# Reshaping a minibinder against an Oceanospirillaceae dehydrogenase

Target, a dehydrogenase from Oceanospirillaceae: MTDFYTYHLNLMKLAYNNLIKQPPFNDPAISADDAEFLEQFEALTKGFEKNETWAYEEGQLILSRLVRAYPHLVHLVARDLFWLFGGDCLHHMADEELERFAELDEARAEAERKGEPFDYLSERTRRFN

Starting design, a 90-residue minibinder: MKEKEIEAIKIDILMFIGKLKGMIEKHGLFKGIYLEILELFEELKENLDEELIDKAEKLIKKVDSKDEKIVAKFAKRKVKYLKKQFKKIQ

The site was mostly helical. Target Y56 and E57 lay at one end, W83 and L84 led into a loop around G87, and L90, H91 and L98 sat beside an acidic stretch including D95, E99 and E106. The binder met this surface with helices 1 and 4.

All structures and binding changes here came from a computational model, and none was measured. Each step altered the reference, meaning the best design up to that point.

## Helix 1, from target Y56 to D95

Step 1, I11T, was predicted to be neutral. Binder I11 in helix 1 had rested against target Y56, and the smaller, more polar threonine did the same, suggesting that this contact did not need a large hydrophobic side chain. The starting design remained the reference.

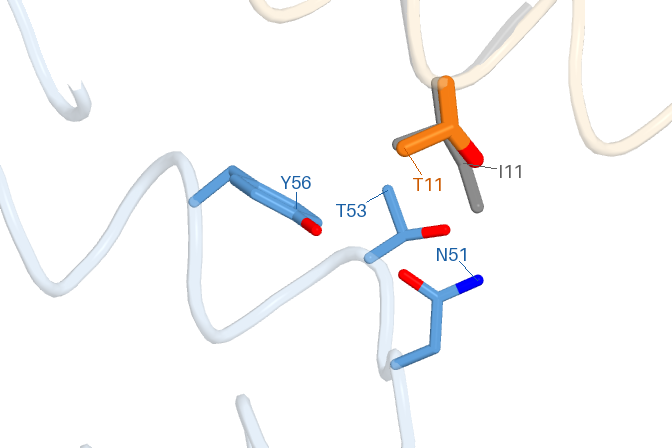
I11T near target N51, T53 and Y56, with the old side chain in gray, the new one in orange and target residues in blue. Throughout, dashed lines are the polar contacts of just the one model drawn; the discussion ignores those that don't recur across predictions.

In step 2, E25F+K26M was predicted to bind more weakly. Farther along helix 1, binder E25 had only grazed target D88 and H91, and the phenylalanine settled against D88. Binder K26 had lain along target H91 and L98 while forming a salt bridge with D95, whereas methionine kept only L98. Losing the charge pair was a plausible cost, but so was placing a nonpolar ring beside a carboxylate. Neither change was kept.

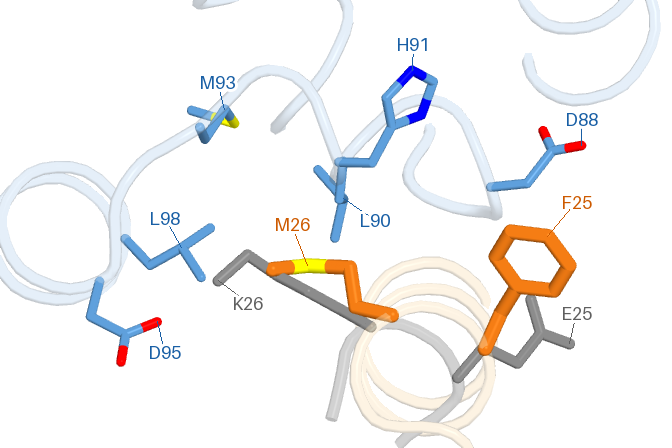
E25F+K26M with target D88, L90, H91, M93, D95 and L98.

Step 3 introduced G22D, which was predicted to be strongly deleterious. Binder G22 had sat just off target G87 and L90. Aspartate pressed against G87, D88 and L90 and hydrogen-bonded to the backbone of L90 and H91, while binder K26 lost touch with target L98. The new bonds probably could not repay the cost of crowding this gap with a negative charge next to D88, and glycine stayed.

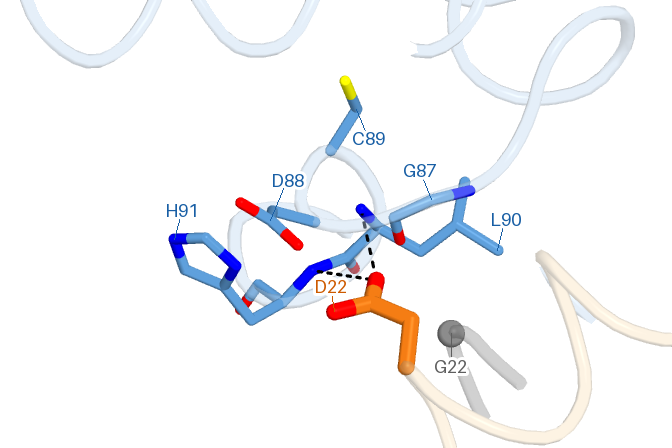
G22D with target G87, D88, C89, L90 and H91.

G22H+K84D, in step 4, was predicted to bind worse. The histidine leaned on target L90 and H91, and binder K26 again parted from target L98. In helix 4, binder K84 had been close to the like charge of target R113, and aspartate turned that encounter into a salt bridge. The pair was dropped despite this attractive swap. Together with the previous step, it suggested that position 22 had little room for a side chain, although K84D was never tested alone.

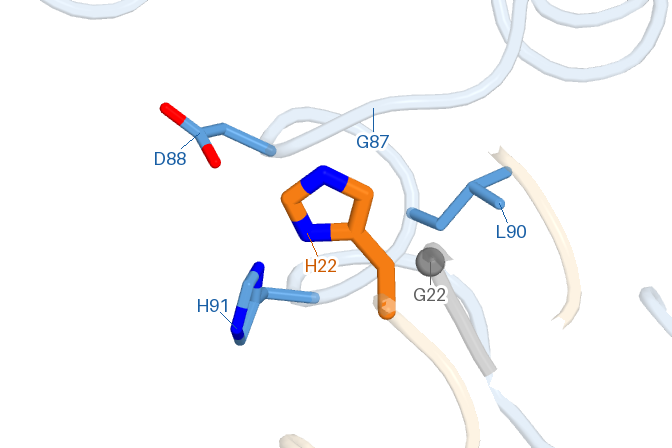
G22H with target G87, D88, L90 and H91.

Step 5 combined I11Q+K19Q and was predicted to bind more tightly. Binder Q11 kept the isoleucine's contact with target Y56 and reached farther, touching T53 and hydrogen-bonding to it and to the N51 backbone. Binder K19 had bonded to the backbone of target W83 and L84, and glutamine retained the W83 bond and the packing against that residue.

The longer polar reach at 11 may have helped, as may the removal of a charge next to the tryptophan, but the contributions could not be separated. Both glutamines entered the reference.

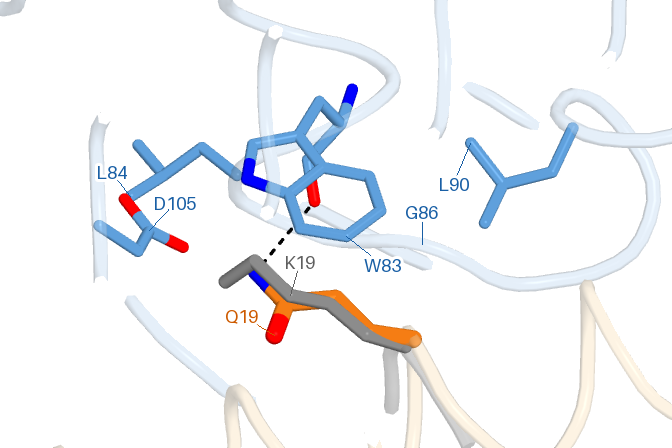
K19Q with target W83, L84, G86, L90 and D105.

## The flanks, near target R113 and Y56

In step 6, Q85G was predicted to be very harmful. Binder Q85, late in helix 4, had merely brushed target E112, and glycine barely reached R113. Yet the binder shifted its position, and distant contacts disappeared, including those of binder Q11 with target Y56 and binder L14 with target E57. The local contacts did not explain so large an effect, though glycine's flexibility may have loosened the helix. Q85 was retained.

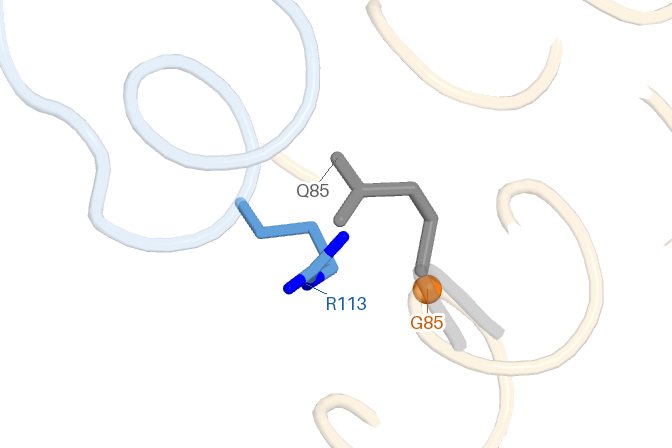
Q85G near target R113, with the old binder laid onto the new pose.

M15P followed in step 7 and was predicted to be harmless. Binder M15 in helix 1 had nestled among target F4, Y56 and L84, while proline reached only Y56. Proline also lacks the backbone hydrogen that a helix normally uses, so the contacts left this tolerance unexplained. With nothing gained, the reference kept methionine.

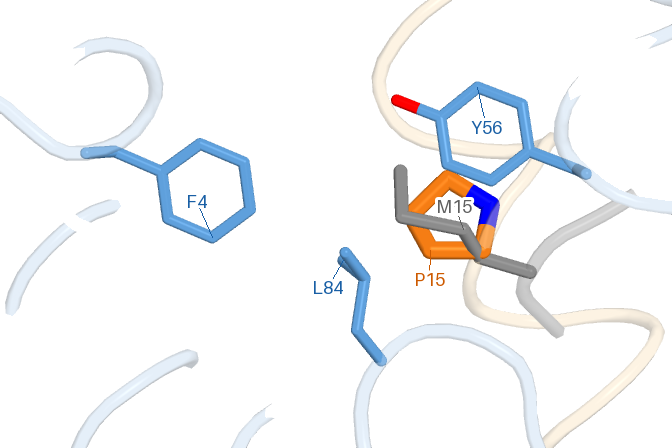
M15P with target F4, Y56 and L84.

## Around target W83 and L90

Step 8, M23L, was predicted to be beneficial. Binder M23 in helix 1 had touched target W83, and leucine lay against both W83 and L90. Its forked end probably filled the space between these hydrophobic side chains better than the slender, flexible methionine. A salt bridge also appeared between binder R77 and target E103, and L23 joined the reference.

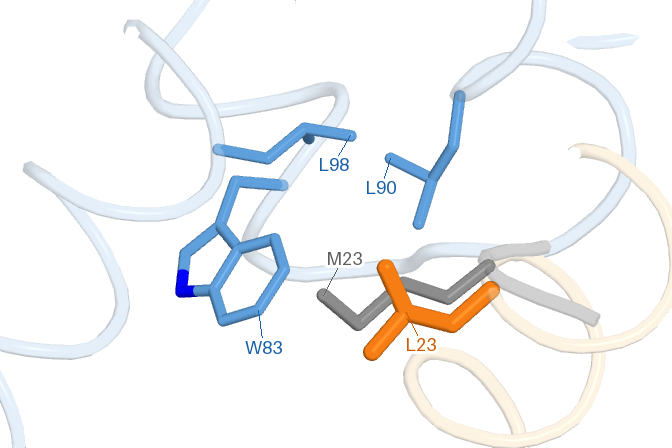
M23L with target W83, L90 and L98.

With F74Q in step 9, the design was predicted to bind far more weakly. Binder F74 had extended from helix 4 to target W83, whereas glutamine touched A102 instead. Binder M15 also lost target L84. A polar amide was probably a poor substitute for a broad aromatic surface beside the tryptophan, and the change was discarded.

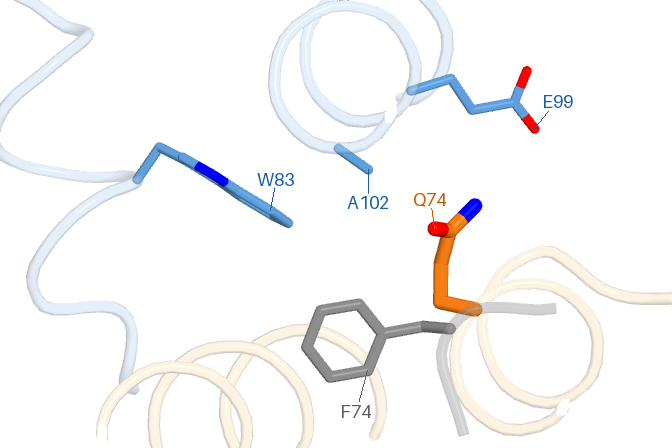
F74Q with target W83, E99 and A102.

Step 10 tried F74M, and this too was predicted to bind much worse. Methionine preserved the contact with target W83 and added A102, but binder M15 again left target L84, and salt bridges from binder K73 and K78 to target E103 and E106 disappeared. Simply reaching W83 with a hydrophobic group seemed insufficient. The rigid, flat ring may have set the spacing for neighbouring contacts, and it stayed in the reference.

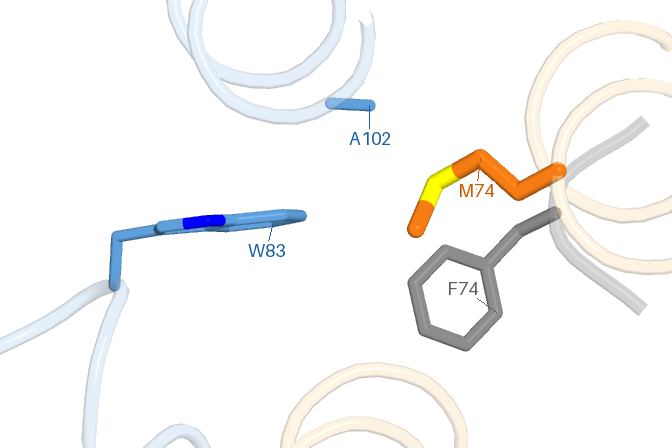
F74M with target W83 and A102.

Q19P+K26T, in step 11, was predicted to be highly deleterious. Binder P19 still touched target W83 but could not make the glutamine's hydrogen bond to its backbone. In the reference, binder K26 bonded to the target M93 backbone as well as pairing with D95. The short threonine made neither link and contacted only L90 and H91. Either loss, or helix strain from the proline, could have been responsible, and both changes were set aside.

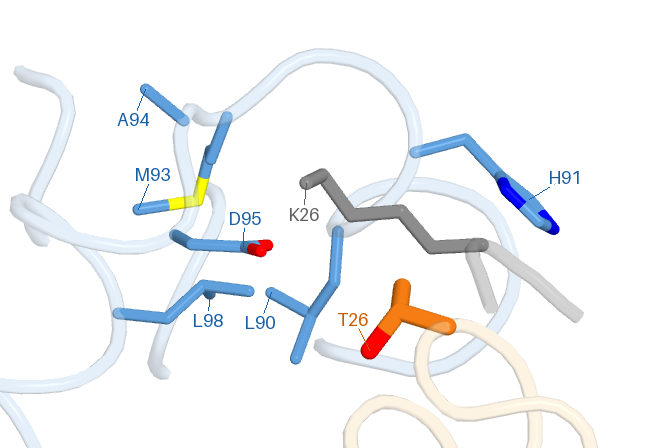
K26T with target L90, H91, M93, A94, D95 and L98.

In step 12, L23I was predicted to bind much more weakly. Isoleucine at this binder position kept target W83 but lost L90, and binder K78 lost its salt bridge to target E106. The two residues are isomers, but isoleucine branches nearer the backbone, so shape was the likely issue. Of the side chains tried here, only leucine spanned W83 and L90, and it remained.

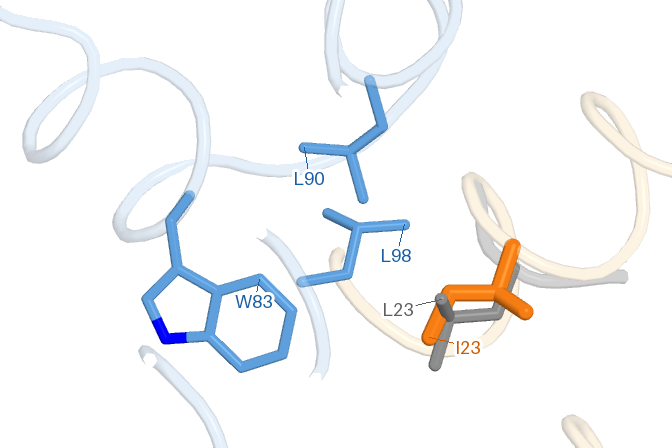
L23I with target W83, L90 and L98.

Step 13 brought Q19V+K26L, which was predicted to be severely harmful. No reliable binding arrangement emerged, so the new contacts could not be described. Neither nonpolar side chain could have reproduced the bonds from binder Q19 to the target W83 backbone or from binder K26 to target M93 and D95. That offered a possible explanation without showing which change mattered more, and the reference stood.

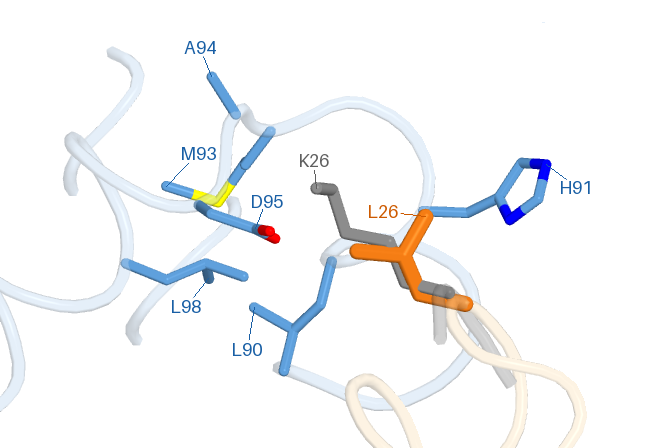
K26L with target L90, H91, M93, A94, D95 and L98.

## Packing edges and outer positions

L14V+I70L, in step 14, was predicted to bind better. In helix 1, binder V14 touched target Y56 and E57 just as leucine had. In helix 4, binder L70 took over the isoleucine's contacts with target L98 and E99. A hydrogen bond appeared between binder Y81 and target E112, but the unchanged partners at the altered positions did little to explain the gain. A subtler improvement in fit was possible at either one, and both changes were carried forward.

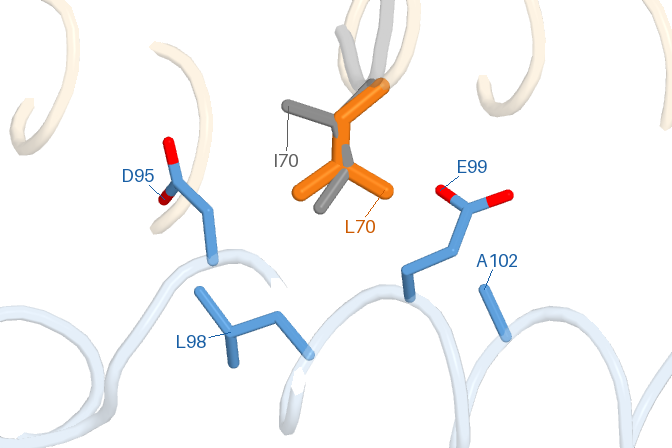
I70L with target D95, L98, E99 and A102.

Step 15, I33E, was predicted to be neutral. This position in binder helix 2 had no lasting contact with the target as either isoleucine or glutamate, which probably explained why a new charge mattered so little. The bond from binder Y81 to target E112 vanished without an evident penalty. The change was not adopted.

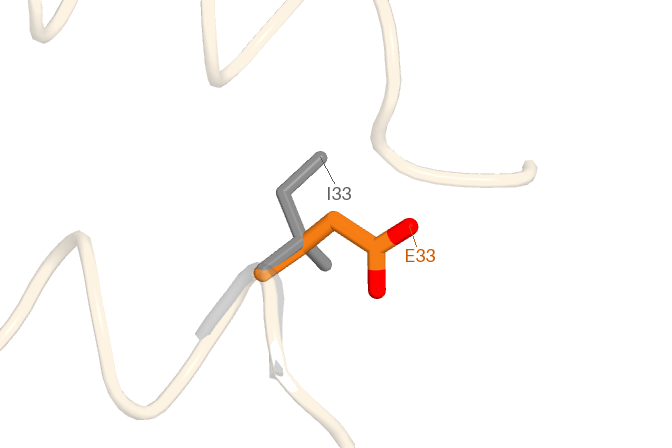
I33E, with no target residue close enough to be drawn.

In step 16, E5M+A8K was predicted to bind about as well as the reference. Both positions lay early in binder helix 1, and neither engaged the target steadily before or after. Shifting the charge there apparently had little bearing on the interface, and the reference was unchanged.

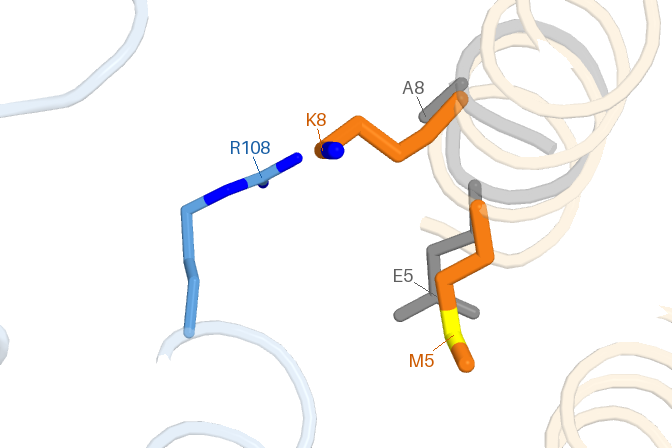
E5M+A8K with target R108.

## Target W83 and the acidic helix

Step 17 tested F74I, which was predicted to be deleterious. Isoleucine exchanged the ring's contact with target W83 for one with A102. Binder L70 lost target L98, and binder R77 and K78 lost their salt bridges to target E103 and E106. As with glutamine and methionine, removing the ring disturbed other contacts, supporting the idea that it helped seat the binder. F74 was kept.

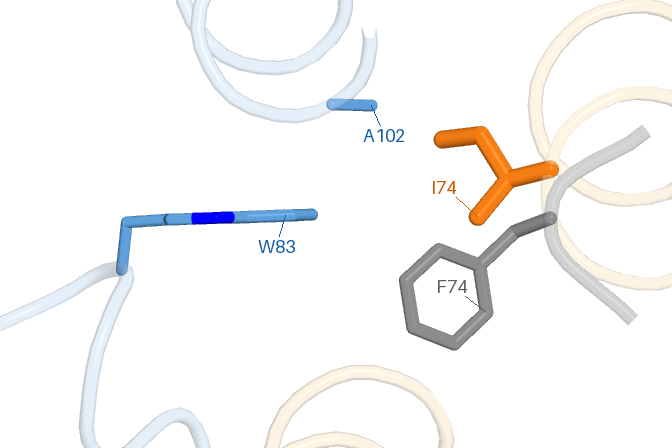
F74I with target W83 and A102.

Q19N+R77Y, in step 18, was predicted to bind far worse, and the binder moved on the target. The shorter binder N19 left target W83, bonding instead to Q60 and the backbone of L84 and F85. Binder R77 had paired with target E103 and lain against E106, while tyrosine contacted W83 and A102. Binder K73 also lost its salt bridges to target E99 and E103. The new contacts apparently did not make up for the old arrangement, though neither change could be blamed alone. Both were left out.

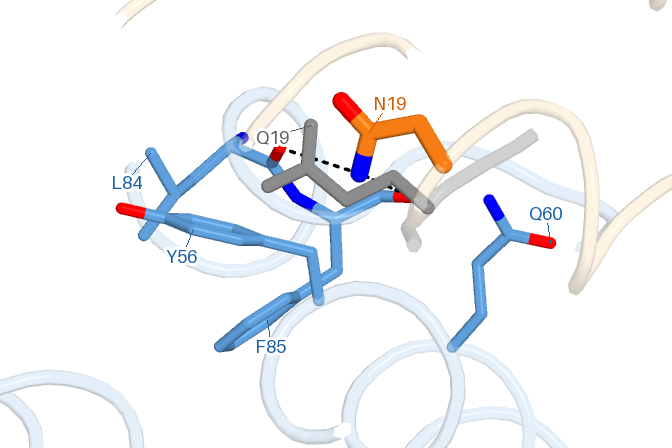
Q19N with target Y56, Q60, L84 and F85, with the old binder laid onto the new pose.

## The resulting interface

The best design was the reference from step 14, carrying I11Q+L14V+K19Q+M23L+I70L. It was predicted to bind far more tightly than the starting design, with a confidently modelled interface.

Final design: MKEKEIEAIKQDIVMFIGQLKGLIEKHGLFKGIYLEILELFEELKENLDEELIDKAEKLIKKVDSKDEKLVAKFAKRKVKYLKKQFKKIQ

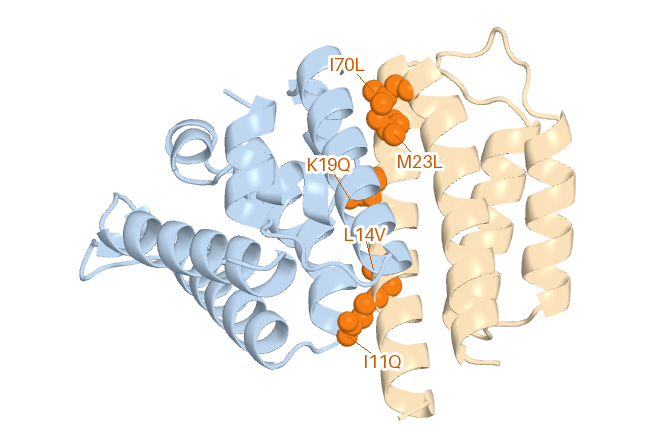
The whole final complex, with the target in pale blue, the binder in pale orange and side chains that differ from the start as orange spheres.

The predictions favored a closely fitted hydrophobic centre on target W83, with binder leucine at 23 reaching across to target L90 and phenylalanine at 74. Beside it, they favored glycine at binder 22, leaving room for the target's G87 loop. Binder V14 against target Y56 and L70 against target L98 extended the packing, although their support came only as a pair.

Around that centre, the predictions favored polar side chains long enough to reach their partners: binder Q11 for target N51 and T53, Q19 for the target W83 backbone, and K26 for target M93 and D95. Positive binder residues at 73, 77 and 78 complemented target E99, E103 and E106. These preferences were less certain, since they rested on combined changes or on contacts alone.

The predictions argued against adding a side chain at binder 22, branching near the backbone at 23, replacing the ring at 74, placing glycine at 85, or stripping the polar links from 19 and 26 together. The changes tried at binder 5, 8, 15 and 33 offered no predicted gain.